Designing a minibinder against a DUF5618 family protein

The target is a DUF5618 family protein from a Cyclobacteriaceae bacterium, possibly just one domain of it: MSTKEREGRYREAVRYLQNAGSILHDKAGKKDNRYLDEKYVRMACGTAYNGTLLALDTYLELKGKPIRKPRTGRVDVSDYRKNLSLVDKKLLNEFNTTYNILHLAGYYDGETKASVIRAGMESAIEIVNKIKPAGLEGLQLEQ

The starting minibinder is: MDKQLEEYLKKLRKDDPGFGAENDPQYKAFMDVVNSPKYKELKAKAESVVELMRLIFEYMSEQAQ

In silico complex, binder last:
């Protein structure tokens, strides 16, 4: 993958995280540490999780540990965990939090506790900001 | 092991069968926290198993420096 292609995928990952934040802020509604519309929580969490995977794809390729994705197969989350464990154990632990909150609790289970969802979003944003390619220093996700 | 945590890990493994595969050093490190005195402190802070998982991974990240 070329540097230009890698930068384009990273910018797309950032857009995914921004979109997820906007869905939570503008559409889900919130009262007393609970989102009101579970549908938008599920949508935001799935979007943020997929954005995080897209960013990790570019980072892991750069690190010589690319994720192999079959044309018609399911993405295997254990491949992300394995490759991250070889590269950066702190990133691996942030990814585990991102996966458990955004993918399992948020997307699959429809968790509406806002403090839980926020912790997952913060974890995802931390990953994406940390693995930003050189030359994109002005591109920063807000916590 | 705590029954609530055990049930959560079974759910996790349905989506990710590789978590806790034989000789997985990440799972060993995770279980070292679960089997340590620190676990009681983390469990007392958590209001749910999802929050407990986050606290465990946060602690593991602090130890990985």
């Amino acid at each position: 993958m070329s540097t230009k292609e890698r930068e384009g995928r990273y910018r797309e990952a950032v857009r995914y995280l921004q979109n997820a934040g906007s869905i939570l802020h503008d559409k889900a509604g919130k009262k007393d540490n609970r989102y009101l519309d579970e549908k938008y929580v599920r949508m935001a969490c799935g979007t943020a999780y997929n954005g995080t995977l897209l960013a990790l794809d570019t980072y892991l390729e750069l690190k010589g540990k690319p994720i192999r994705k079959p044309r018609t197969g399911r993405v295997d989350v254990s491949d992300y965990r394995k490759n991250l464990s070889l590269v950066d154990k702190k990133l691996l632990n942030e990814f585990n939090t991102t996966y458990n909150i955004l993918h399992l609790a948020g997307y699959y289970d429809g968790e509406t506790k806002a403090s839980v969802i926020r912790a997952g979003m913060e974890s995802a944003i931390e990953i994406v900001n940390k693995i930003k390619p050189a030359g994109l220093e002005g591109l920063q996700l807000e916590q | 092991m705590d029954k609530q945590l055990e049930e959560y890990l079974k759910k996790l493994r349905k989506d990710d069968p590789g978590f806790g595969a034989e000789n997985d050093p990440q799972y060993k490190a995770f279980m070292d926290v679960v089997n340590s005195p620190k676990y009681k402190e983390l469990k007392a802070k958590a209001e749910s198993v999802v929050e407990l998982m986050r606290l465990i991974f946060e602690y593991m990240s602090e130890q990985a420096q």

All structures, and every shift in binding described here, come from computation and have not been checked by experiment.

Step 1. Changing the starting binder by p.Tyr8Leu, p.Asp15Glu and p.Phe57Glu is predicted to weaken binding greatly. In binder helix 1, Tyr8 originally hydrogen-bonds to target Asn100 and Asp15 to target Tyr99, while Phe57 in helix 4 rests on target Asn96. The variant cannot be placed reliably on the target. Losing two aromatic rings may be responsible, but the three effects cannot be separated. The changes are dropped.

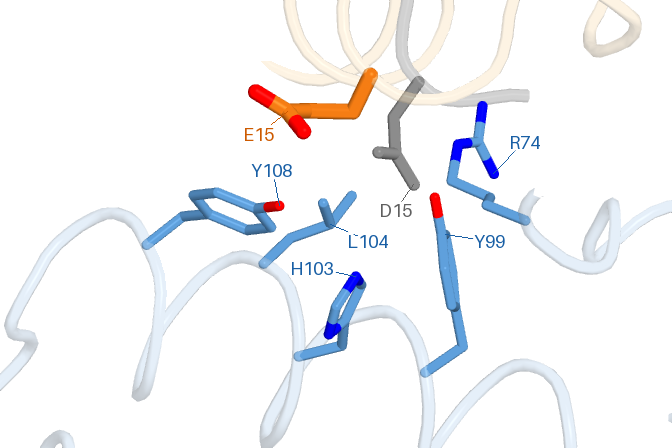
The p.Asp15Glu site with target Tyr99, Leu104 and Tyr108, showing the old side chain in gray, the new one in orange and target residues in blue. Each close-up shows one of several predicted models, with close polar atoms joined by dashes; the text counts only contacts that most of the models share.

Step 2. The loop change p.Asp24Asn is expected to hurt badly. It removes a negative charge while keeping nearly the same shape. Neither side chain touches the target steadily, and binder Tyr8 even gains a hydrogen bond to the backbone of target Asn100, so the contacts do not explain the loss. Asp24 stays.

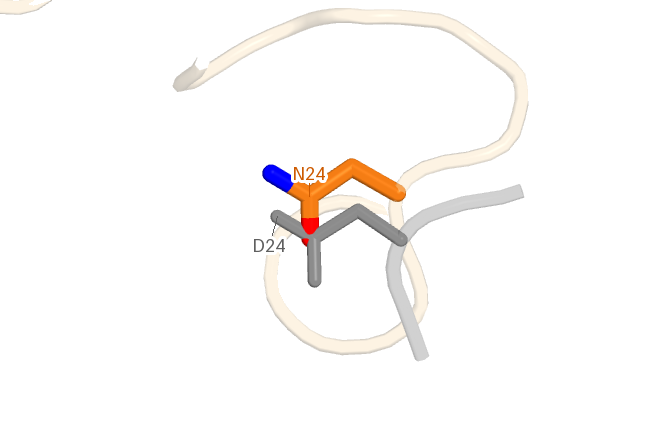
The p.Asp24Asn site, with no target residue near enough to draw.

Step 3. Reversing a charge in helix 1 with p.Asp15Lys is predicted to be neutral. Lysine gives up the hydrogen bond and packing with target Tyr99, remains on target Leu104 and reaches target Tyr108. Elsewhere, binder Asp16 and Arg54 gain packing while Tyr8 and Gln65 lose some, so the effects may cancel. The starting binder remains the best design so far.

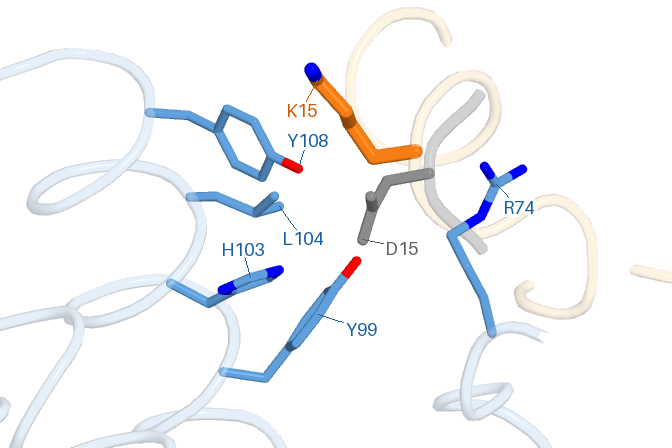
The p.Asp15Lys site beside target Tyr99, Leu104 and Tyr108.

Step 4. With p.Val50Thr in helix 4, the modelled interaction gets weaker. Valine sits against target Ala105, whereas threonine only grazes target Asn100, Ile101, Ala105 and Val116. The two side chains are similar in size, which suggests that this largely nonpolar patch prefers a methyl group to a hydroxyl. Valine is retained.

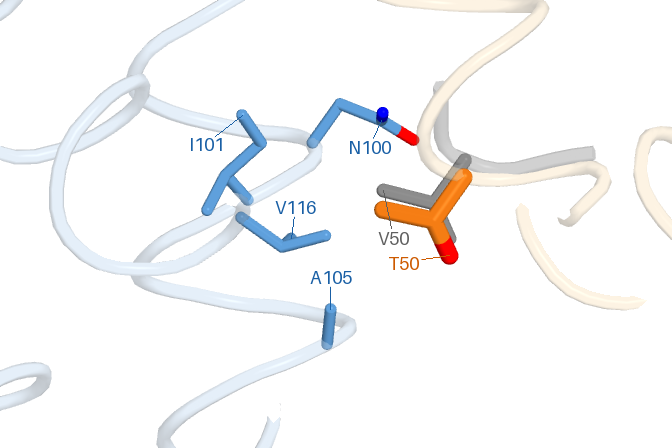
The p.Val50Thr site among target Asn100, Ile101, Ala105 and Val116.

Step 5. Together, p.Asp16Tyr, p.Glu51Gln and p.Arg54Val are predicted to be strongly deleterious. Beforehand, the binder's loop residue Asp16 forms a salt bridge with target Arg81. In helix 4, Glu51 forms another with target Lys113, and Arg54 lies on target Thr97. The replacements are uncharged and cannot make either bridge, which may contribute, though no dependable bound arrangement emerges to show their contacts. None is kept.

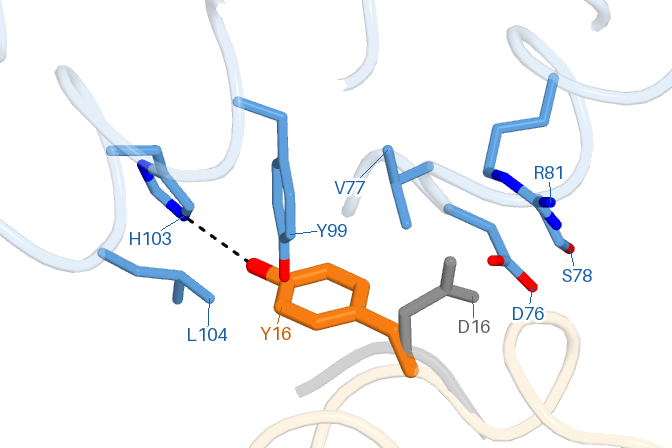
The p.Asp16Tyr site with target Asp76, Val77, Ser78 and Arg81.

Step 6. The combination of p.Asp16Val, p.Arg54Phe and p.Phe57Gly is expected to hurt severely, and is discarded. How this variant sits on the target is uncertain. Valine cannot pair with target Arg81 as aspartate does, and phenylalanine replaces the flexible arginine at target Thr97. Glycine removes the ring covering target Asn96 and may also destabilize binder helix 4.

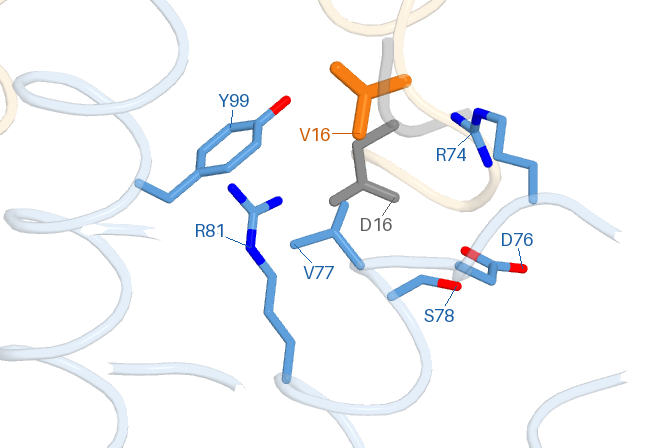
The p.Asp16Val site near target Val77, Ser78 and Arg81, with the variant overlaid on the earlier design's pose.

Step 7. After p.Pro17Arg, p.Phe57Arg and p.Gln65Ser, the modelled interaction gets much weaker. The binder's loop residue Pro17 has no lasting target contact, while Phe57 meets target Asn96 and the terminal Gln65 meets target Lys90. Losing the ring or the proline's stiffness could matter, but the new complex is too uncertain to tell. The changes are set aside.

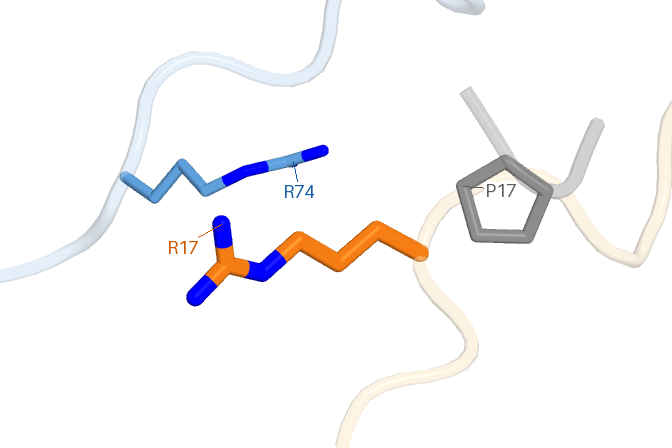
The p.Pro17Arg site near target Arg74, with the variant overlaid on the earlier design's pose.

Step 8. Three changes in helix 1, p.Tyr8Leu, p.Leu12Asp and p.Asp15Ala, are predicted to weaken binding sharply. They remove the groups that hydrogen-bond to target Asn100 and Tyr99, and put a charge where binder Leu12 meets target Leu104. Burying a carboxylate against leucine is usually costly, although without a trustworthy placement this is only a possible cause. All three are dropped.

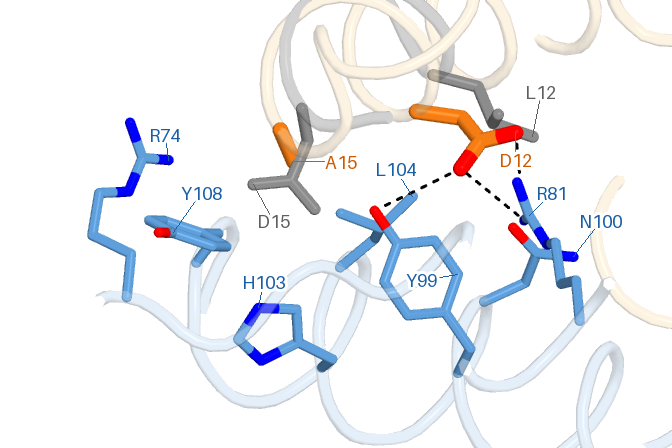
The p.Leu12Asp and p.Asp15Ala sites with target Tyr99, Asn100 and Leu104.

Step 9. Introducing p.Tyr8Lys, p.Glu51Gln and p.Phe57His is predicted to be highly deleterious. These changes alter the binder's partners for target Asn100, Lys113 and Asn96 at once, disturbing both contacting helices. No clear binding mode is found, and no single change can be blamed. The starting binder is still the best design so far.

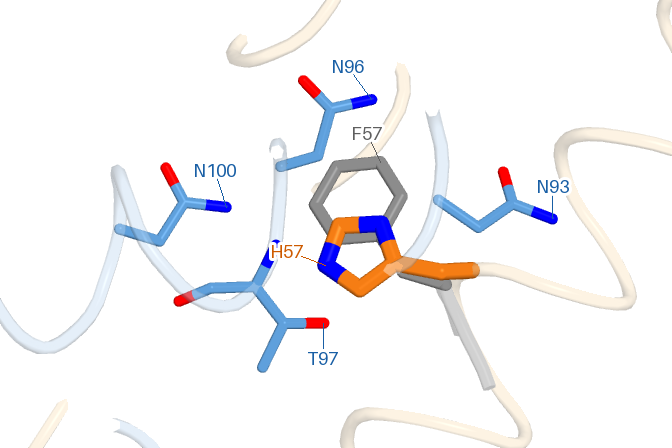
The p.Phe57His site with target Asn93, Asn96, Thr97 and Asn100.

Step 10. Enlarging a loop residue with p.Phe19Trp is predicted to strengthen binding. Both rings lie against target Arg81, and the broader indole probably offers more surface to the arginine's long chain and flat, charged tip. Binder Gln65 loses its contact with target Lys90, apparently an affordable loss. This variant becomes the best design so far.

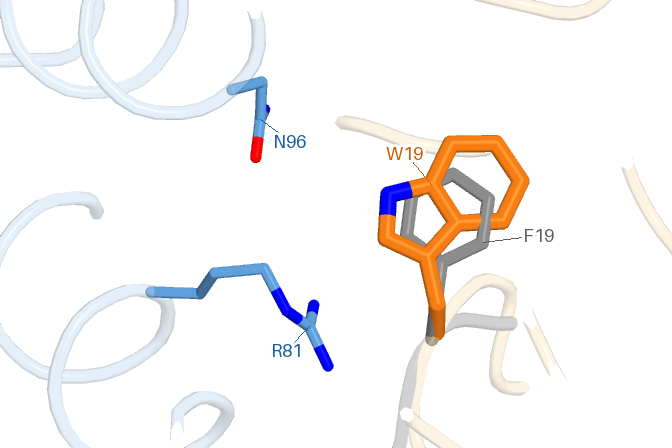
The p.Phe19Trp site with target Arg81 and Asn96.

Step 11. Adding p.Ala29Asp in helix 2 is expected to help, and it is carried forward. Neither residue has a steady target partner, so any effect is probably indirect. Binder Pro25 now rests on target Ser85 and Gln65 returns to target Lys90, while Asp16 loses its salt bridge to target Arg81. The binder may settle differently, but the contacts give no clear cause.

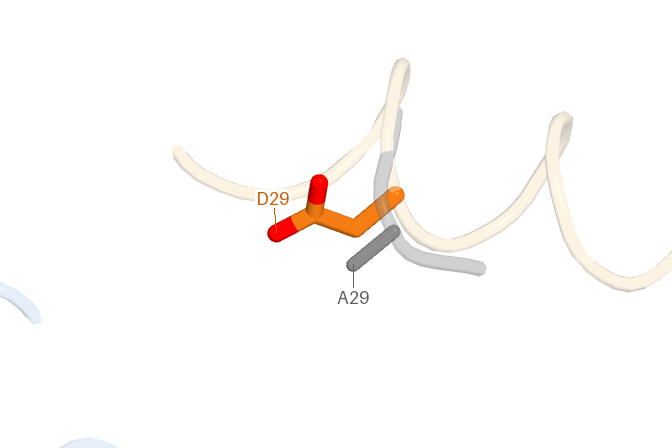
The p.Ala29Asp site, with no target residue close enough to show.

Step 12. Applied to the updated binder, p.Asp24Asn is predicted to weaken binding greatly. In this background Asp24 forms a salt bridge with target Arg81, which neutral asparagine cannot keep. Binder Asp16 pairs with that arginine instead, but Val50 leaves target Ile101 and Ser61 loses its hydrogen bond to target Asn93. The charge seems important, though the bridge cannot be the whole explanation, since step 2 shows a large loss without it. Asp24 is retained.

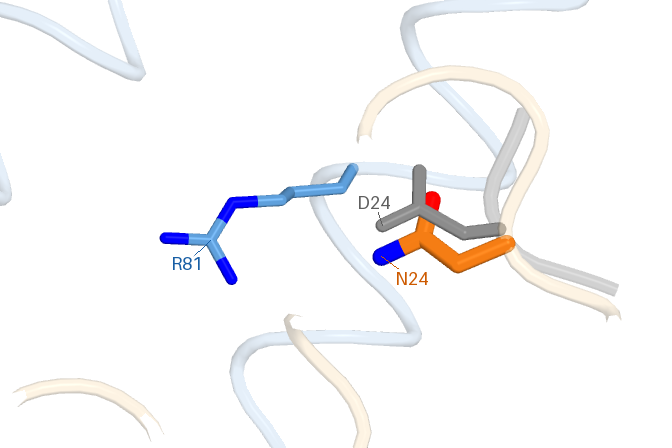
The p.Asp24Asn site beside target Arg81.

Step 13. The set p.Asp15Lys, p.Gly18Thr and p.Ala64Leu is predicted to be beneficial, and all three join the best design so far. Lys15 stays on target Leu104 without the hydrogen bond to target Tyr99, and Thr18 only brushes target Ser78 and Arg81. Where Ala64 hardly reaches target Lys90, Leu64 lies against target Lys89 and Lys90, plausibly along their nonpolar stems. Binder Gln65 loses its contact there, Asp16 gains a hydrogen bond to the backbone of target Ser78, and Trp19 reaches target Asn96. Because p.Asp15Lys alone is neutral in step 3, the other two may matter more, but neither is tested separately.

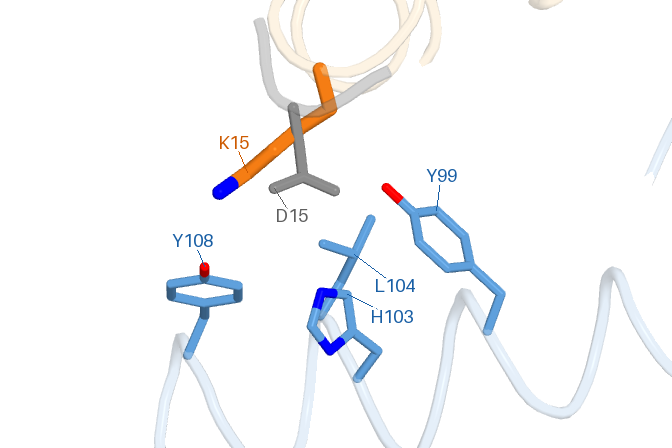
The p.Asp15Lys site with target Tyr99, His103, Leu104 and Tyr108.

Step 14. With p.Leu12Gln, p.Asp24Asn and p.Gln63Asn, the modelled interaction gets far weaker. Gln12 sits closer to target Leu104 than leucine now does, position 63 makes no steady contact either way, and Asn24 gives up the salt bridge to target Arg81. Binder Lys15 and Asp16 gain salt bridges, while Tyr8 and Asp16 lose packing. Steps 2 and 12 make p.Asp24Asn a likely contributor. Nothing is carried forward.

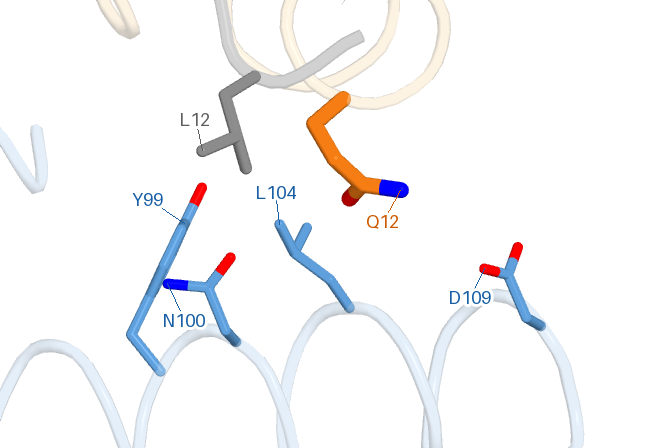
The p.Leu12Gln site with target Tyr99, Asn100, Leu104 and Asp109.

Step 15. Combining p.Asp16Lys, p.Arg54Trp and p.Met60Gln is expected to hurt a great deal. Lys16 loses aspartate's hold on target Val77 and Ser78 and merely skims the patch around target Leu104. Trp54 lies on target Ile101 and Ala119 instead of Thr97, and position 60 still hardly reaches target Asn93. Binder Tyr8, Pro25 and Val50 lose packing while Leu12 and Ser61 gain some, suggesting that the whole binder shifts. The set is dropped.

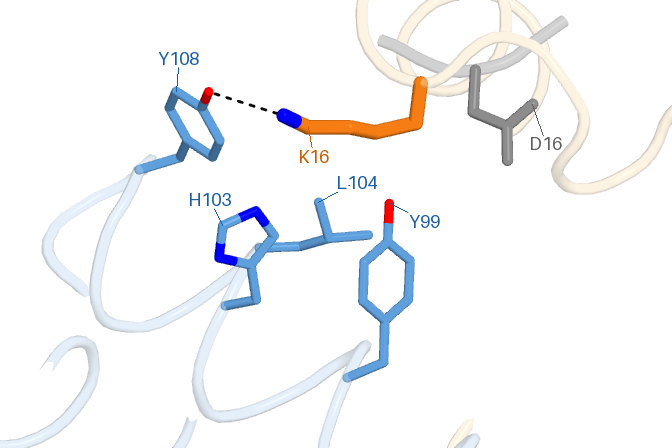
The p.Asp16Lys site near target Tyr99, His103, Leu104 and Tyr108, with the old binder overlaid on the new pose.

Step 16. The loop change p.Asn23Asp is expected to make little difference, and is not kept. Neither residue engages the target steadily. Unlike at neighboring position 24, the choice between amide and acid seems unimportant here.

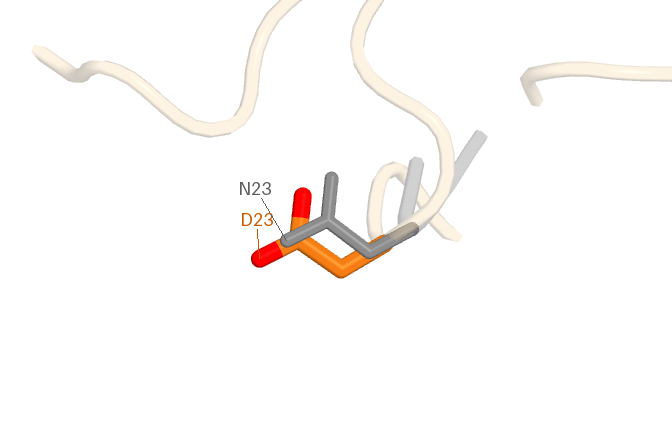
The p.Asn23Asp site, with no target residue within drawing range.

Step 17. On its own, p.Leu12Gln is predicted to be deleterious. Glutamine settles on target Leu104, which leucine only grazes, and binder Lys15 and Asp16 gain salt bridges to target Asp109 and Arg81, respectively. However, Tyr8 loses its packing against target Asn100, and Asp16 its contacts with target Val77 and the Ser78 backbone. Leucine may help seat helix 1 and the following loop, and it stays. The loss is smaller than in step 14, suggesting that the other changes there add harm.

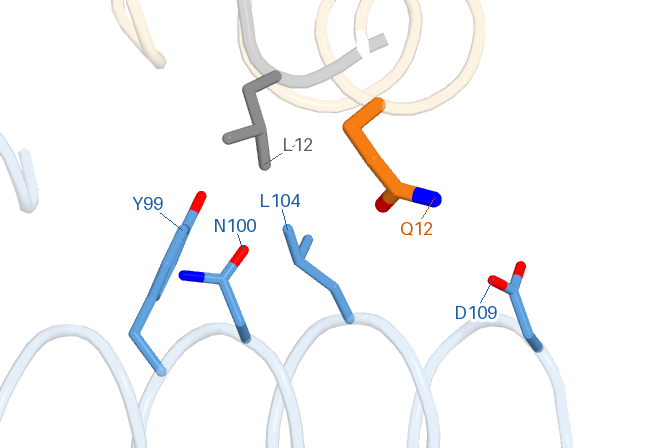
The p.Leu12Gln site beside target Tyr99, Asn100, Leu104 and Asp109.

Step 18. The conservative change p.Lys15Arg is predicted to be neutral. Arginine keeps the contact with target Leu104 and adds packing and a hydrogen bond to target Tyr108. As in step 3, reaching that tyrosine brings no evident gain, so lysine stays.

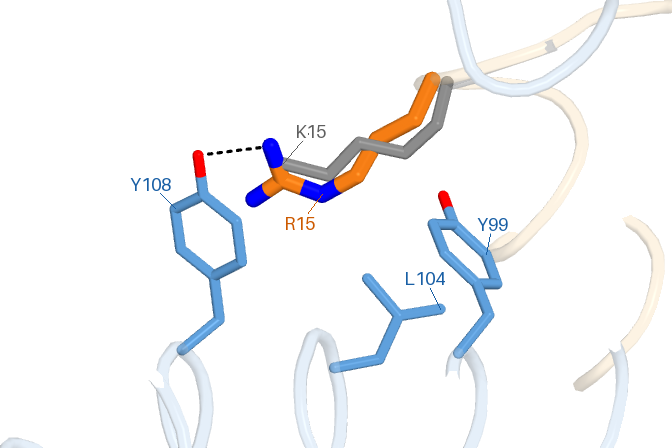
The p.Lys15Arg site with target Tyr99, Leu104 and Tyr108.

The best design overall comes from step 13 and carries p.Asp15Lys, p.Gly18Thr, p.Phe19Trp, p.Ala29Asp and p.Ala64Leu. Its interface is modelled with confidence, and it is predicted to bind far better than the starting binder: MDKQLEEYLKKLRKKDPTWGAENDPQYKDFMDVVNSPKYKELKAKAESVVELMRLIFEYMSEQLQ

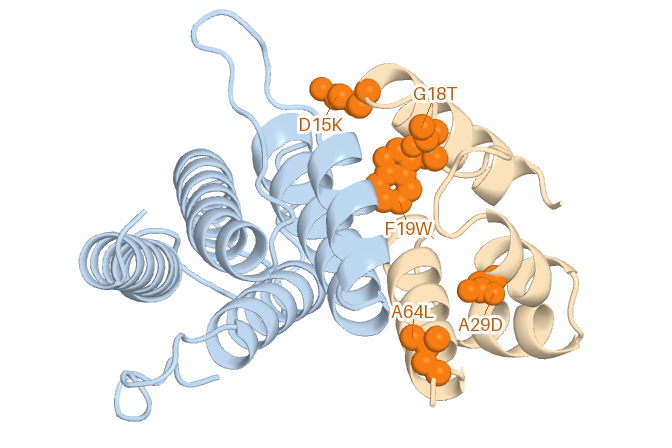
The whole final complex, with the target pale blue, the binder pale orange and side chains that differ from the start as orange spheres.

Against this target, the predictions favor a binder loop that surrounds target Arg81, with a large aromatic at position 19, a negative charge at 24 and proline at 25. In helix 4 they favor nonpolar valine at 50, against target Ile101 and Ala105. Single changes also support Leu12 and Asp29, probably for indirect reasons, whereas Thr18 and Leu64 are supported only as part of a group. Position 15 accepts aspartate, lysine or arginine, and position 23 asparagine or aspartate.

The modelled interface also uses the binder's aromatic Tyr8 at target Asn100 and Phe57 at target Asn93 and Asn96, with Asp16 at target Val77 and Ser78 and Arg54 at target Thr97. Binder Glu47 and Glu51 pair with target Lys113, Lys11 pairs with target Asp109, and Gln26 and Ser61 hydrogen-bond to target Asn93, although none of these is tested alone. The predictions disfavor neutralizing Asp24, making positions 12 or 50 polar, and every tested combination that replaces Tyr8, Asp16, Glu51, Arg54 or Phe57.